# Side-chain swaps in a nanobody against an EthD domain-containing protein

The surface this nanobody covers on its target, an EthD domain-containing protein, is built mostly from helices and a neighbouring strand. The helices mix charged, polar and nonpolar side chains, while the strand is hydrophobic.

Target sequence: MTVNATVLYPTEADATFDLDYYLKTHMPLVSKNWSKYGLKSWQVIQYQTAPDGSKPYNIGALLTWESADGLKNALAGEEAATVFGDVPNFSNKSPIFIAGDIVGTS

Starting nanobody (VHH): QVQLVESGGGMVQPGGSLRLSCAASGFNFSKYLMSWVRRAPGKGPEWVSDIFYPVNLIWYADSVKGRFTISRDNAKNTLYLQMNSLKPEDTALYYCARYRYINGEKYLHWGQGTQVTVSS

Structure prediction before any mutation:
């Protein structure tokens, strides 16, 4: 079953995020290291302020995986240190990372 | 030297609860995906649950969802499994495991296990 991993970087007064580095360097690094585990695709989202004036997250990434096992193996693999170790190069905040089955599409 | 020491097993009636602990030493506990695996009498290893830090991703086998809760305390190098609503089919030797994936292969370093027996 295809799964999604969602990575979210918070909107905070002291948060910094280098989107150009993320798109040009970090996400290609993620693809290079994790495609062998079944990472199929990614989308990066720069969030807008919601109609109620809130914006809990600034940047998100949606990662589509062939399977939950692939995601687990990637996290348990040697490359995880490289991927997570790159975070300080573009963000001063730790991401929120959640995952789940894709249970519907159009 | 990697050591994993499980404790907290015992005998309990159906519907009861137990909390398992696993003391880890000899490696950087906070960096690893940690698992609970069980072996029922006459059966092979069955995966129960995983937890990955730093992002606290958690998975459960369908047979234990809603009844078992995995957690970890990285400051104490300890892994936990809270088992509620226990059933006779949960009877098994429960192992704490460090999970690694190297060169296309899964590697588990296992402790000695702690026995859980659920019977009336």
């Amino acid at each position: 079953m295809t799964v999604n991993a969602t990575v979210l970087y918070p909107t905070e007064a002291d948060a910094t995020f280098d989107l150009d580095y993320y798109l040009k360097t970090h996400m290609p690094l993620v693809s290079k290291n994790w495609s062998k585990y079944g990472l199929k695709s990614w989308q990066v989202i720069q969030y807008q302020t919601a109609p109620d004036g809130s914006k809990p997250y600034n940047i998100g990434a949606l990662l589509t995986w062939e399977s939950a096992d692939g995601l687990k193996n990637a996290l348990a693999g040697e490359e995880a240190a490289t991927v997570f170790g790159d975070v300080p190069n573009f963000s001063n905040k730790s991401p929120i990372f959640i995952a789940g089955d894709i249970v519907g599409t159009s | 030297q990697v050591q994993l020491v499980e404790s907290g097993g015992g005998m309990v009636q159906p519907g009861g609860s137990l909390r398992l602990s696993c003391a880890a030493s000899g490696f950087n506990f906070s960096k690893y995906l940690m698992s609970w695996v069980r072996r029922a009498p006459g059966k092979g290893p069955e995966w129960v649950s995983d937890i990955f830090y730093p992002v606290n991703l958690i998975w459960y086998a369908d047979s234990v969802k809603g009844r078992f809760t995995i957690s970890r305390d990285n400051a104490k190098n300890t892994l936990y499994l809270q088992m509620n609503s226990l059933k006779p089919e949960d009877t098994a030797l429960y192992y704490c495991a460090r999970y690694r994936y190297i060169n296309g292969e899964k590697y588990l370093h296992w402790g000695q296990g702690t026995q859980v027996t659920v019977s009336s």

Numbering runs sequentially along each chain, without an antibody scheme. All structures and binding effects here are model predictions, so experiments might show something different.

At the start, the binder's CDR2 loop sets F52, V55, L57 and W59 against largely hydrophobic surface and pairs D50 with target K72. From CDR3, Y99 and Y101 sit around target N73 and A76. Each round alters the current lead, meaning the best design so far, and is judged against it.

## Round 1: D50K/R100L

Binder D50 forms a salt bridge with target K72, while R100 in CDR3 only grazes target A76. In this model, D50K/R100L appears to leave the nanobody worse at binding. No reliable pose emerges. Placing a lysine opposite a lysine plausibly turns attraction into repulsion, though R100L may contribute too.

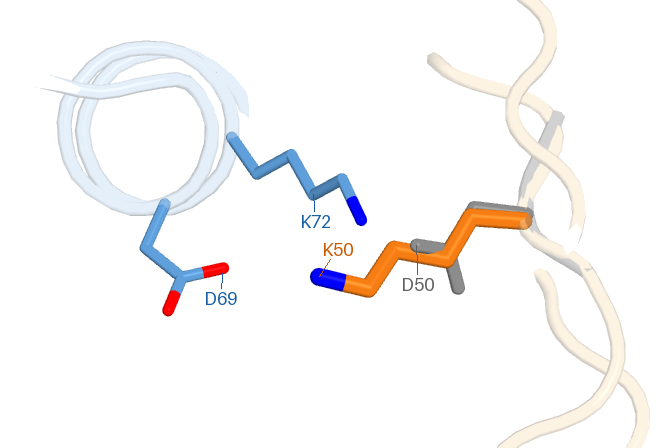
D50K, with the variant laid onto the earlier design's pose, shows the old side chain in gray, the new one in orange and target D69 and K72 in blue. Here and below, any dashes link polar atoms that lie close in one sampled model; the discussion ignores those that don't recur across predictions.

## Round 2: L33M

Binder L33, in CDR1, lightly brushes target K72 and A76. My read on the prediction for L33M is a probable loss in affinity. The variant cannot be placed with confidence, so contacts do not explain why the longer, more flexible methionine falls short here.

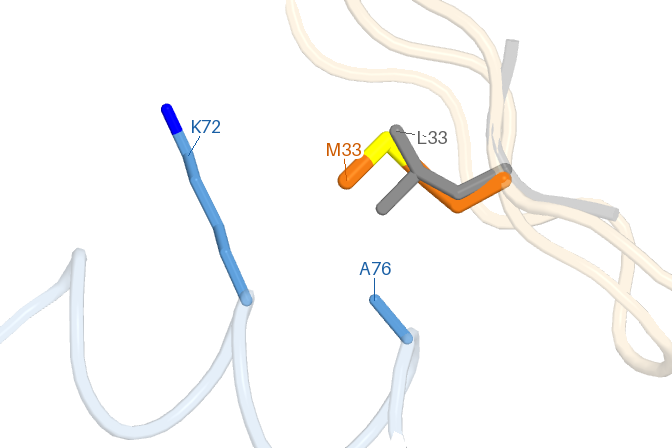
L33M is shown beside target K72 and A76.

## Round 3: R100Y

Binder R100, with its marginal contact to target A76, now changes alone. R100Y is predicted to be affinity-lowering, and the starting design remains the current lead. The pose is uncertain; arginine may matter through its charge or its influence on loop shape.

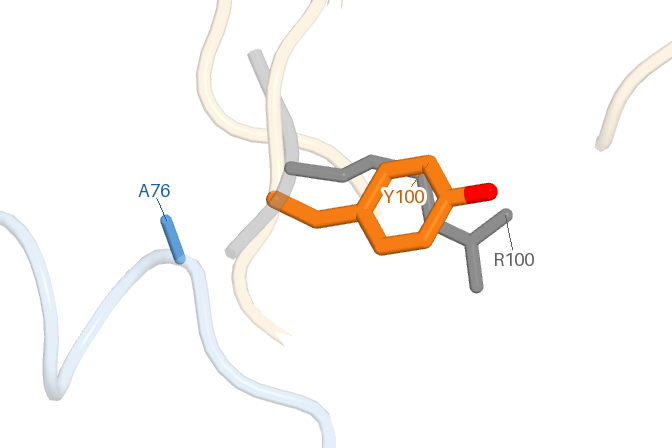
R100Y is shown beside target A76.

## Round 4: F52Y/L108D

Binder F52 rests against target L75 and F84, whereas L108 in CDR3 has no lasting target contact. Predicted affinity for F52Y/L108D is much higher than for the current lead, and both swaps carry forward.

Y52 keeps L75 but leaves F84, and D108 makes no steady contact either. Elsewhere, binder L33 settles against target K72, binder K106 gains a salt bridge with target D69, and binder W59 loses target L71. The added hydroxyl or the new negative charge may reseat the loops on the helix, but neither swap can claim the gain alone.

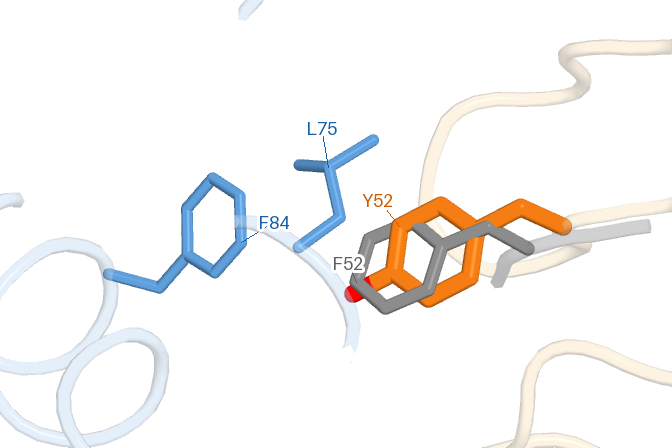
F52Y is shown with target L75 and F84.

## Round 5: W59Y/R100V

Binder W59 lies against target K72, and binder R100 skims target A76. In the W59Y/R100V variant, the modelled interaction is greatly weakened. Y59 meets target A68 instead, V100 still skims A76, and binder L57 loses target F97. Tryptophan's broad ring may cover the lysine's hydrocarbon stem better than tyrosine does, although the two swaps are not separated.

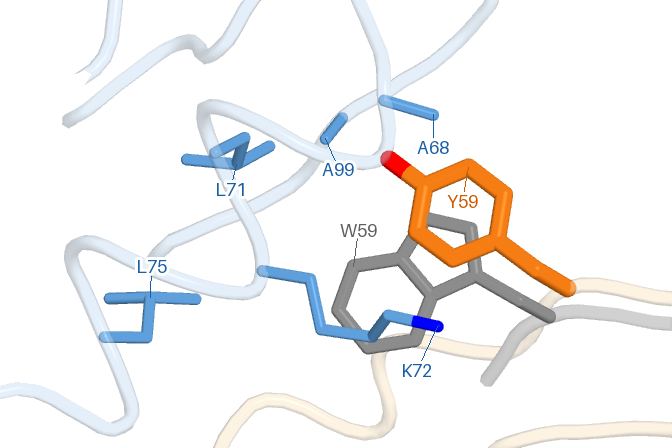
W59Y is shown among target A68, L71, K72, L75 and A99.

## Round 6: Y99S

Binder Y99 contacts target K72, N73 and A76 and hydrogen-bonds to N73. In this model, Y99S appears to make the nanobody a far poorer binder. No dependable pose results. Serine keeps a hydroxyl, but probably has neither the reach for that bond nor the surface to replace the ring.

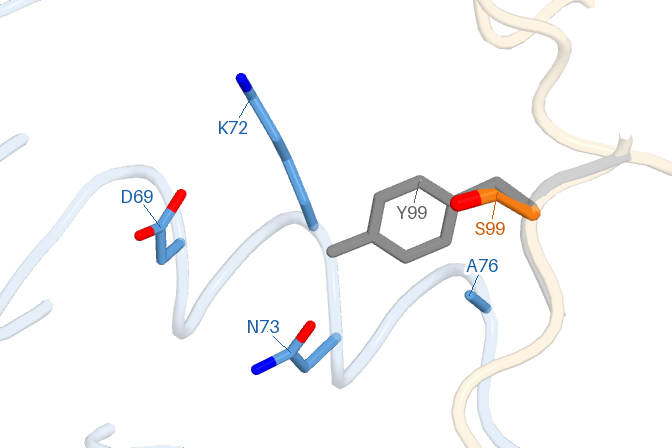
Y99S is shown with target D69, K72, N73 and A76.

## Round 7: V55Y/Y101I

Binder V55 touches F97 on the target strand, while binder Y101 leans on target Y37 and N73. I read the prediction for V55Y/Y101I as a probable large loss in affinity. Y55 reaches target F84 and P95 as well as F97, but I101 keeps only N73. Losing the aromatic contact with Y37 may outweigh the added packing, or tyrosine may itself fit poorly at 55.

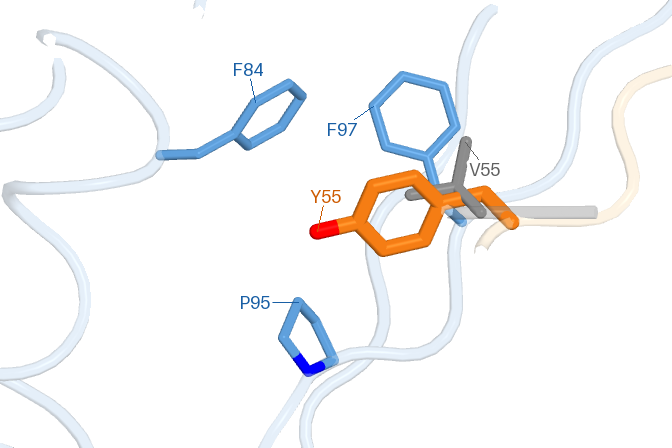
V55Y is shown with target F84, P95 and F97.

## Round 8: L57N/K106R

Binder L57 lies along target F97, I98 and A99, and binder K106 pairs with target D69. The model marks L57N/K106R as strongly affinity-lowering. It gives no trustworthy pose. Polar asparagine seems ill suited to a hydrophobic strand, while arginine keeps the charge but could alter the salt bridge's geometry.

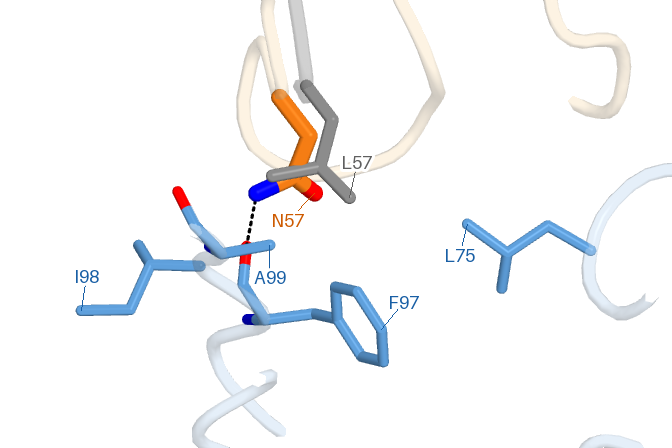
L57N is shown with target L75, F97, I98 and A99.

## Round 9: Y52M/W59I

In CDR2, Y52 sits against target L75 and W59 against target K72. Relative to the current lead, Y52M/W59I has far lower computed affinity. Its placement is unresolved. Removing both rings probably costs the loop flat, rigid packing surfaces, though the share of each swap is unknown.

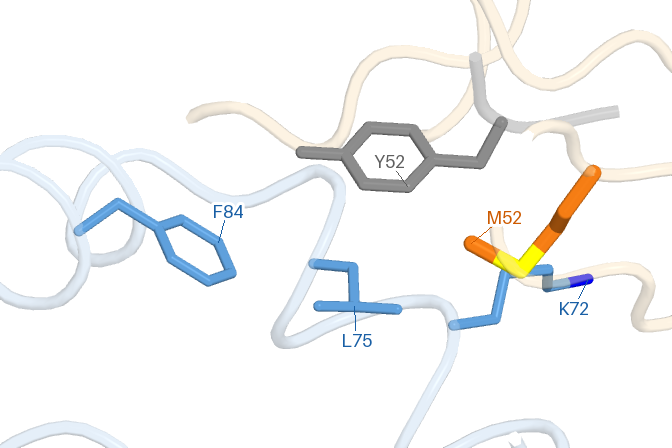
Y52M is shown with target K72, L75 and F84.

## Round 10: Y52W/Y101L

Binder Y52 contacts target L75, and binder Y101 contacts target Y37 and N73. With Y52W/Y101L, the predicted interaction is much weaker. There is no firm pose to inspect. Tryptophan might crowd position 52, and leucine, like isoleucine earlier, offers Y37 no aromatic partner.

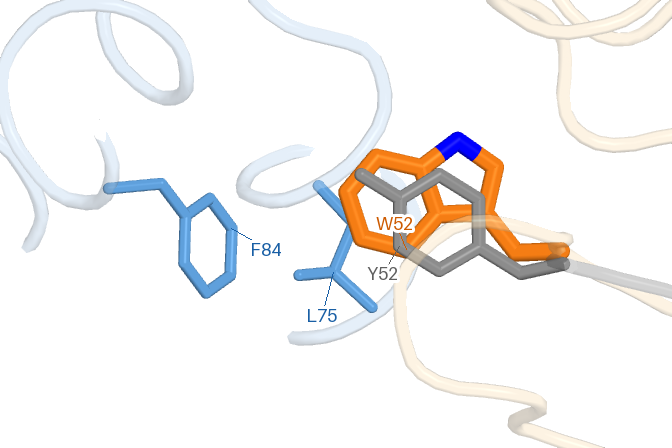
Y52W is shown beside target L75 and F84.

## Round 11: Y52F/Y99H

These swaps remove the hydroxyl from binder Y52, next to target L75, and shrink the ring of binder Y99, which covers target K72, N73 and A76. In this model, Y52F/Y99H appears to leave binding far worse. The pose is again unreliable. Histidine may be too short for the hydrogen bond to N73, and restoring F52 may undo part of round 4.

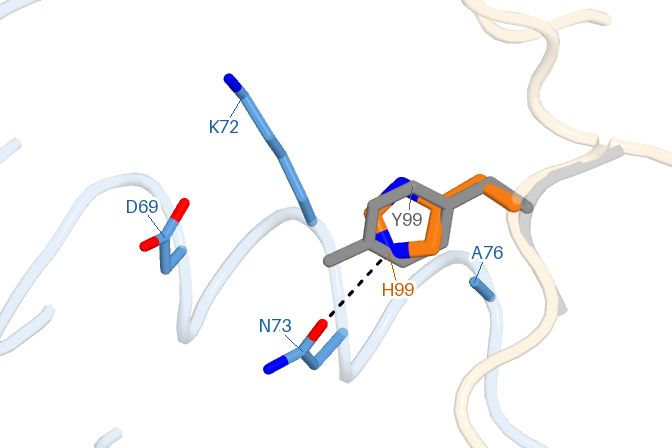
Y99H is shown with target D69, K72, N73 and A76.

## Round 12: Y101F/I102L

Binder Y101 rests on target Y37 and N73; its neighbour I102 has no consistent target contact. My read on the modelled Y101F/I102L is a probable drop in affinity, so the round 4 design stays the current lead. F101 keeps both partners, and L102 gains none. The contacts leave the drop unexplained, though the missing hydroxyl or a change in loop shape could matter.

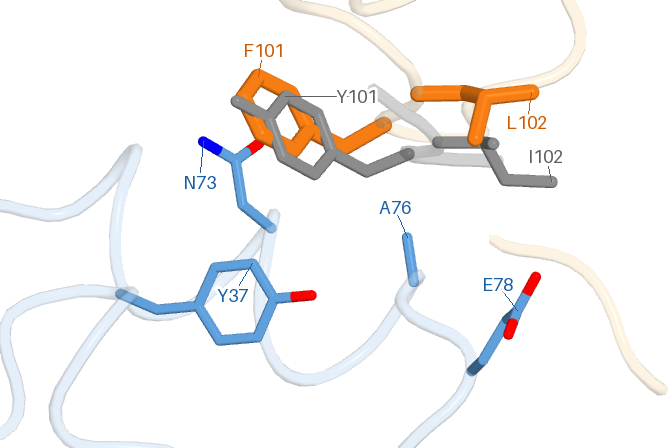
Y101F/I102L is shown with target Y37, N73, A76 and E78.

## Round 13: L33M/I102K

Binder L33 now presses on target K72 and A76, while binder I102 still lacks a steady partner. L33M/I102K is predicted to be affinity-enhancing and becomes the current lead. M33 contacts target K72 and L75, and K102 just reaches target E78.

Recall that L33M alone fares worse in round 2. Methionine may suit the interface as rearranged in round 4, or lysine's attraction to the acidic E78 may supply the benefit. This pair cannot distinguish the two explanations.

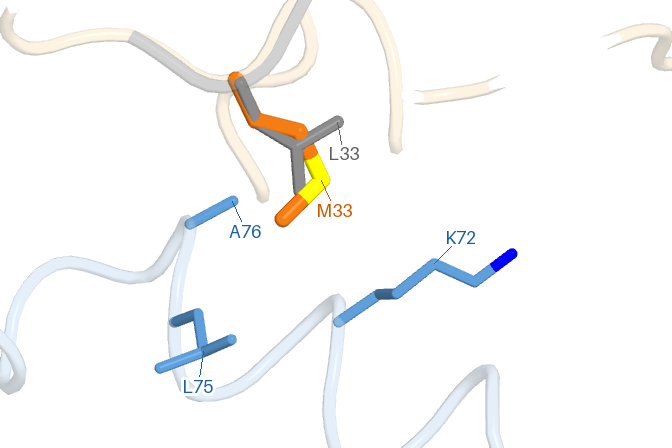
L33M is shown with target K72, L75 and A76.

## Round 14: V55W

Binder V55 is a small side chain resting on target F97. In the V55W variant, the computed interaction is strengthened, and the swap joins the current lead.

W55 spreads across target F84, I96 and F97 and hydrogen-bonds to the backbone of target P95, while binder L57 gives up target A99. Here the gain belongs to a single swap. The likely reason is that the indole both covers hydrophobic surface beyond valine's reach and offers an NH to a backbone carbonyl.

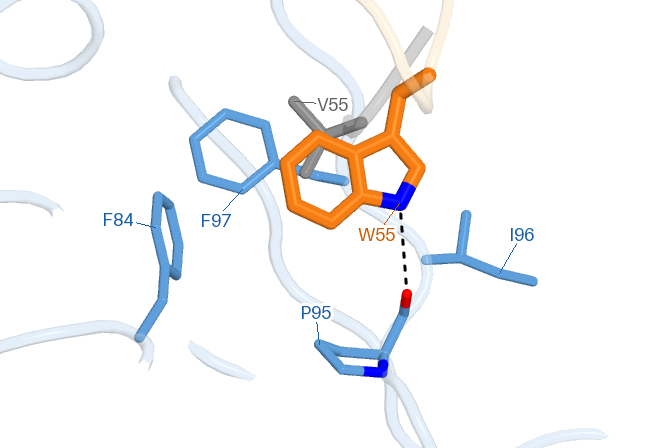
V55W is shown with target F84, P95, I96 and F97.

## Round 15: Y99I

Binder Y99 lies against target K72 and A76 and hydrogen-bonds to target N73. In this model, Y99I appears to leave the nanobody much worse at binding. No convincing pose is found. Isoleucine is branched and has no side-chain hydrogen-bonding group, suggesting that hydrophobic bulk alone is insufficient here.

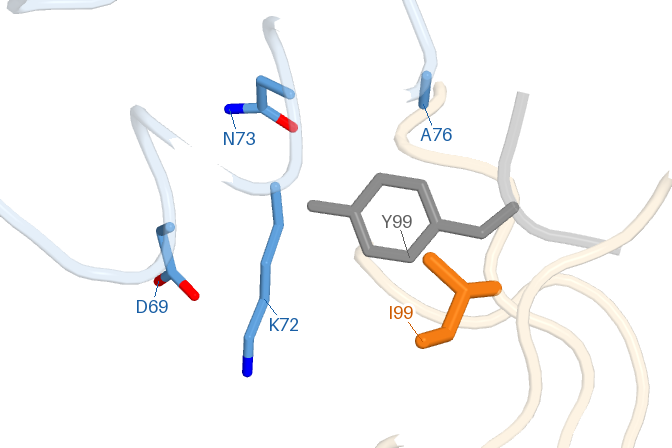
Y99I is shown with target D69, K72, N73 and A76.

## Round 16: W55L/Y99W

Binder W55 covers target F84, I96 and F97 and bonds to the P95 backbone, while binder Y99 bonds to target N73 beside K72 and A76. I take the prediction for W55L/Y99W as a probable steep loss in affinity. The binding geometry is uncertain. Leucine cannot supply the indole's hydrogen bond, and tryptophan at 99 may be too wide or misplace its donor; either could be responsible.

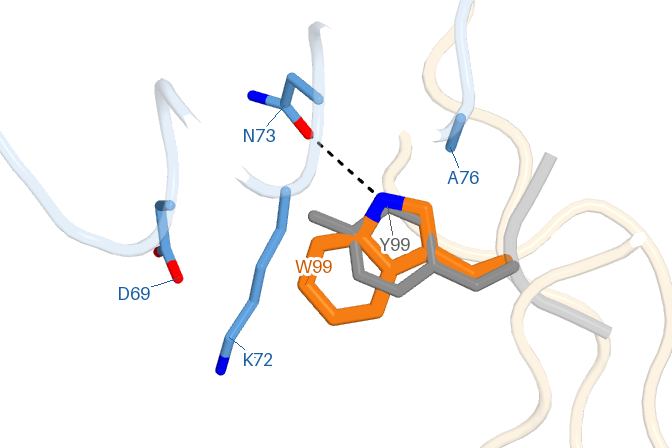
Y99W is shown with target D69, K72, N73 and A76.

## Round 17: W55V/R100V

Binder W55 engages target F84 and the stretch from P95 to F97, while binder R100 grazes target A76 and E78. The model classes W55V/R100V as affinity-lowering, so the current lead stands. V55 retains only F97, V100 brushes A76, and binder L57 regains target A99. The loss is consistent with reversing round 14, although R100V may add to it.

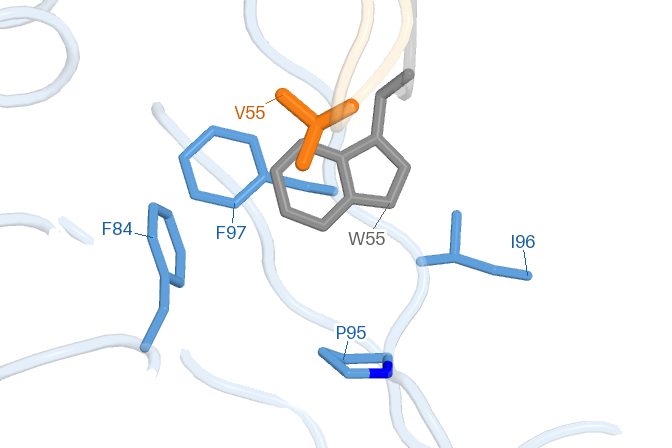
W55V is shown with target F84, P95, I96 and F97.

## The design carrying L33M/F52Y/V55W/I102K/L108D

The best design overall is the round 14 variant, which includes the swaps from rounds 4 and 13. It is predicted to bind far better than the start, and its interface is modelled with confidence.

Final sequence: QVQLVESGGGMVQPGGSLRLSCAASGFNFSKYMMSWVRRAPGKGPEWVSDIYYPWNLIWYADSVKGRFTISRDNAKNTLYLQMNSLKPEDTALYYCARYRYKNGEKYDHWGQGTQVTVSS

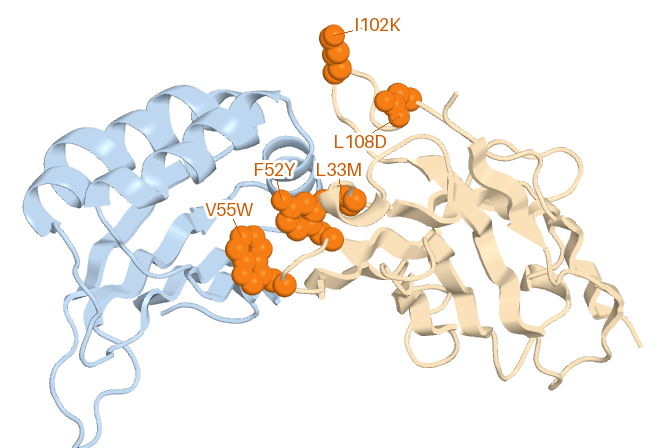
The whole final complex shows the target in pale blue and the binder in pale orange, with side chains that differ from the start as orange spheres.

## What this target wants from a binder

Over the target's hydrophobic surface, the predictions favor tryptophan at binder position 55, covering F84, I96 and F97 while bonding to the P95 backbone. Beside it, they keep a nonpolar leucine at 57 along the strand and tyrosine at 52 against target L75.

On the helical surface, they favor aromatic rings combined with matched polar groups. Tyrosine at binder 99 is the clearest case, packing against the helix and bonding to target N73; every variant that replaces it fares far worse. Tyrosine at 101 meets target Y37 and makes a backbone-to-backbone hydrogen bond with target A76. Binder M33 and W59 flank target K72, an acidic D50 pairs with its charge, and a basic K106 pairs with target D69. Binder M33, Y52, K102 and D108 all enter through paired swaps, so their individual value is uncertain.

The predictions disfavor small or aliphatic residues at 99 and tyrosine in place of binder R100. On the weaker evidence of paired swaps, they also argue against a positive charge at 50, a polar residue at 57, a smaller side chain at 59, and replacing the tyrosine at 52 or 101.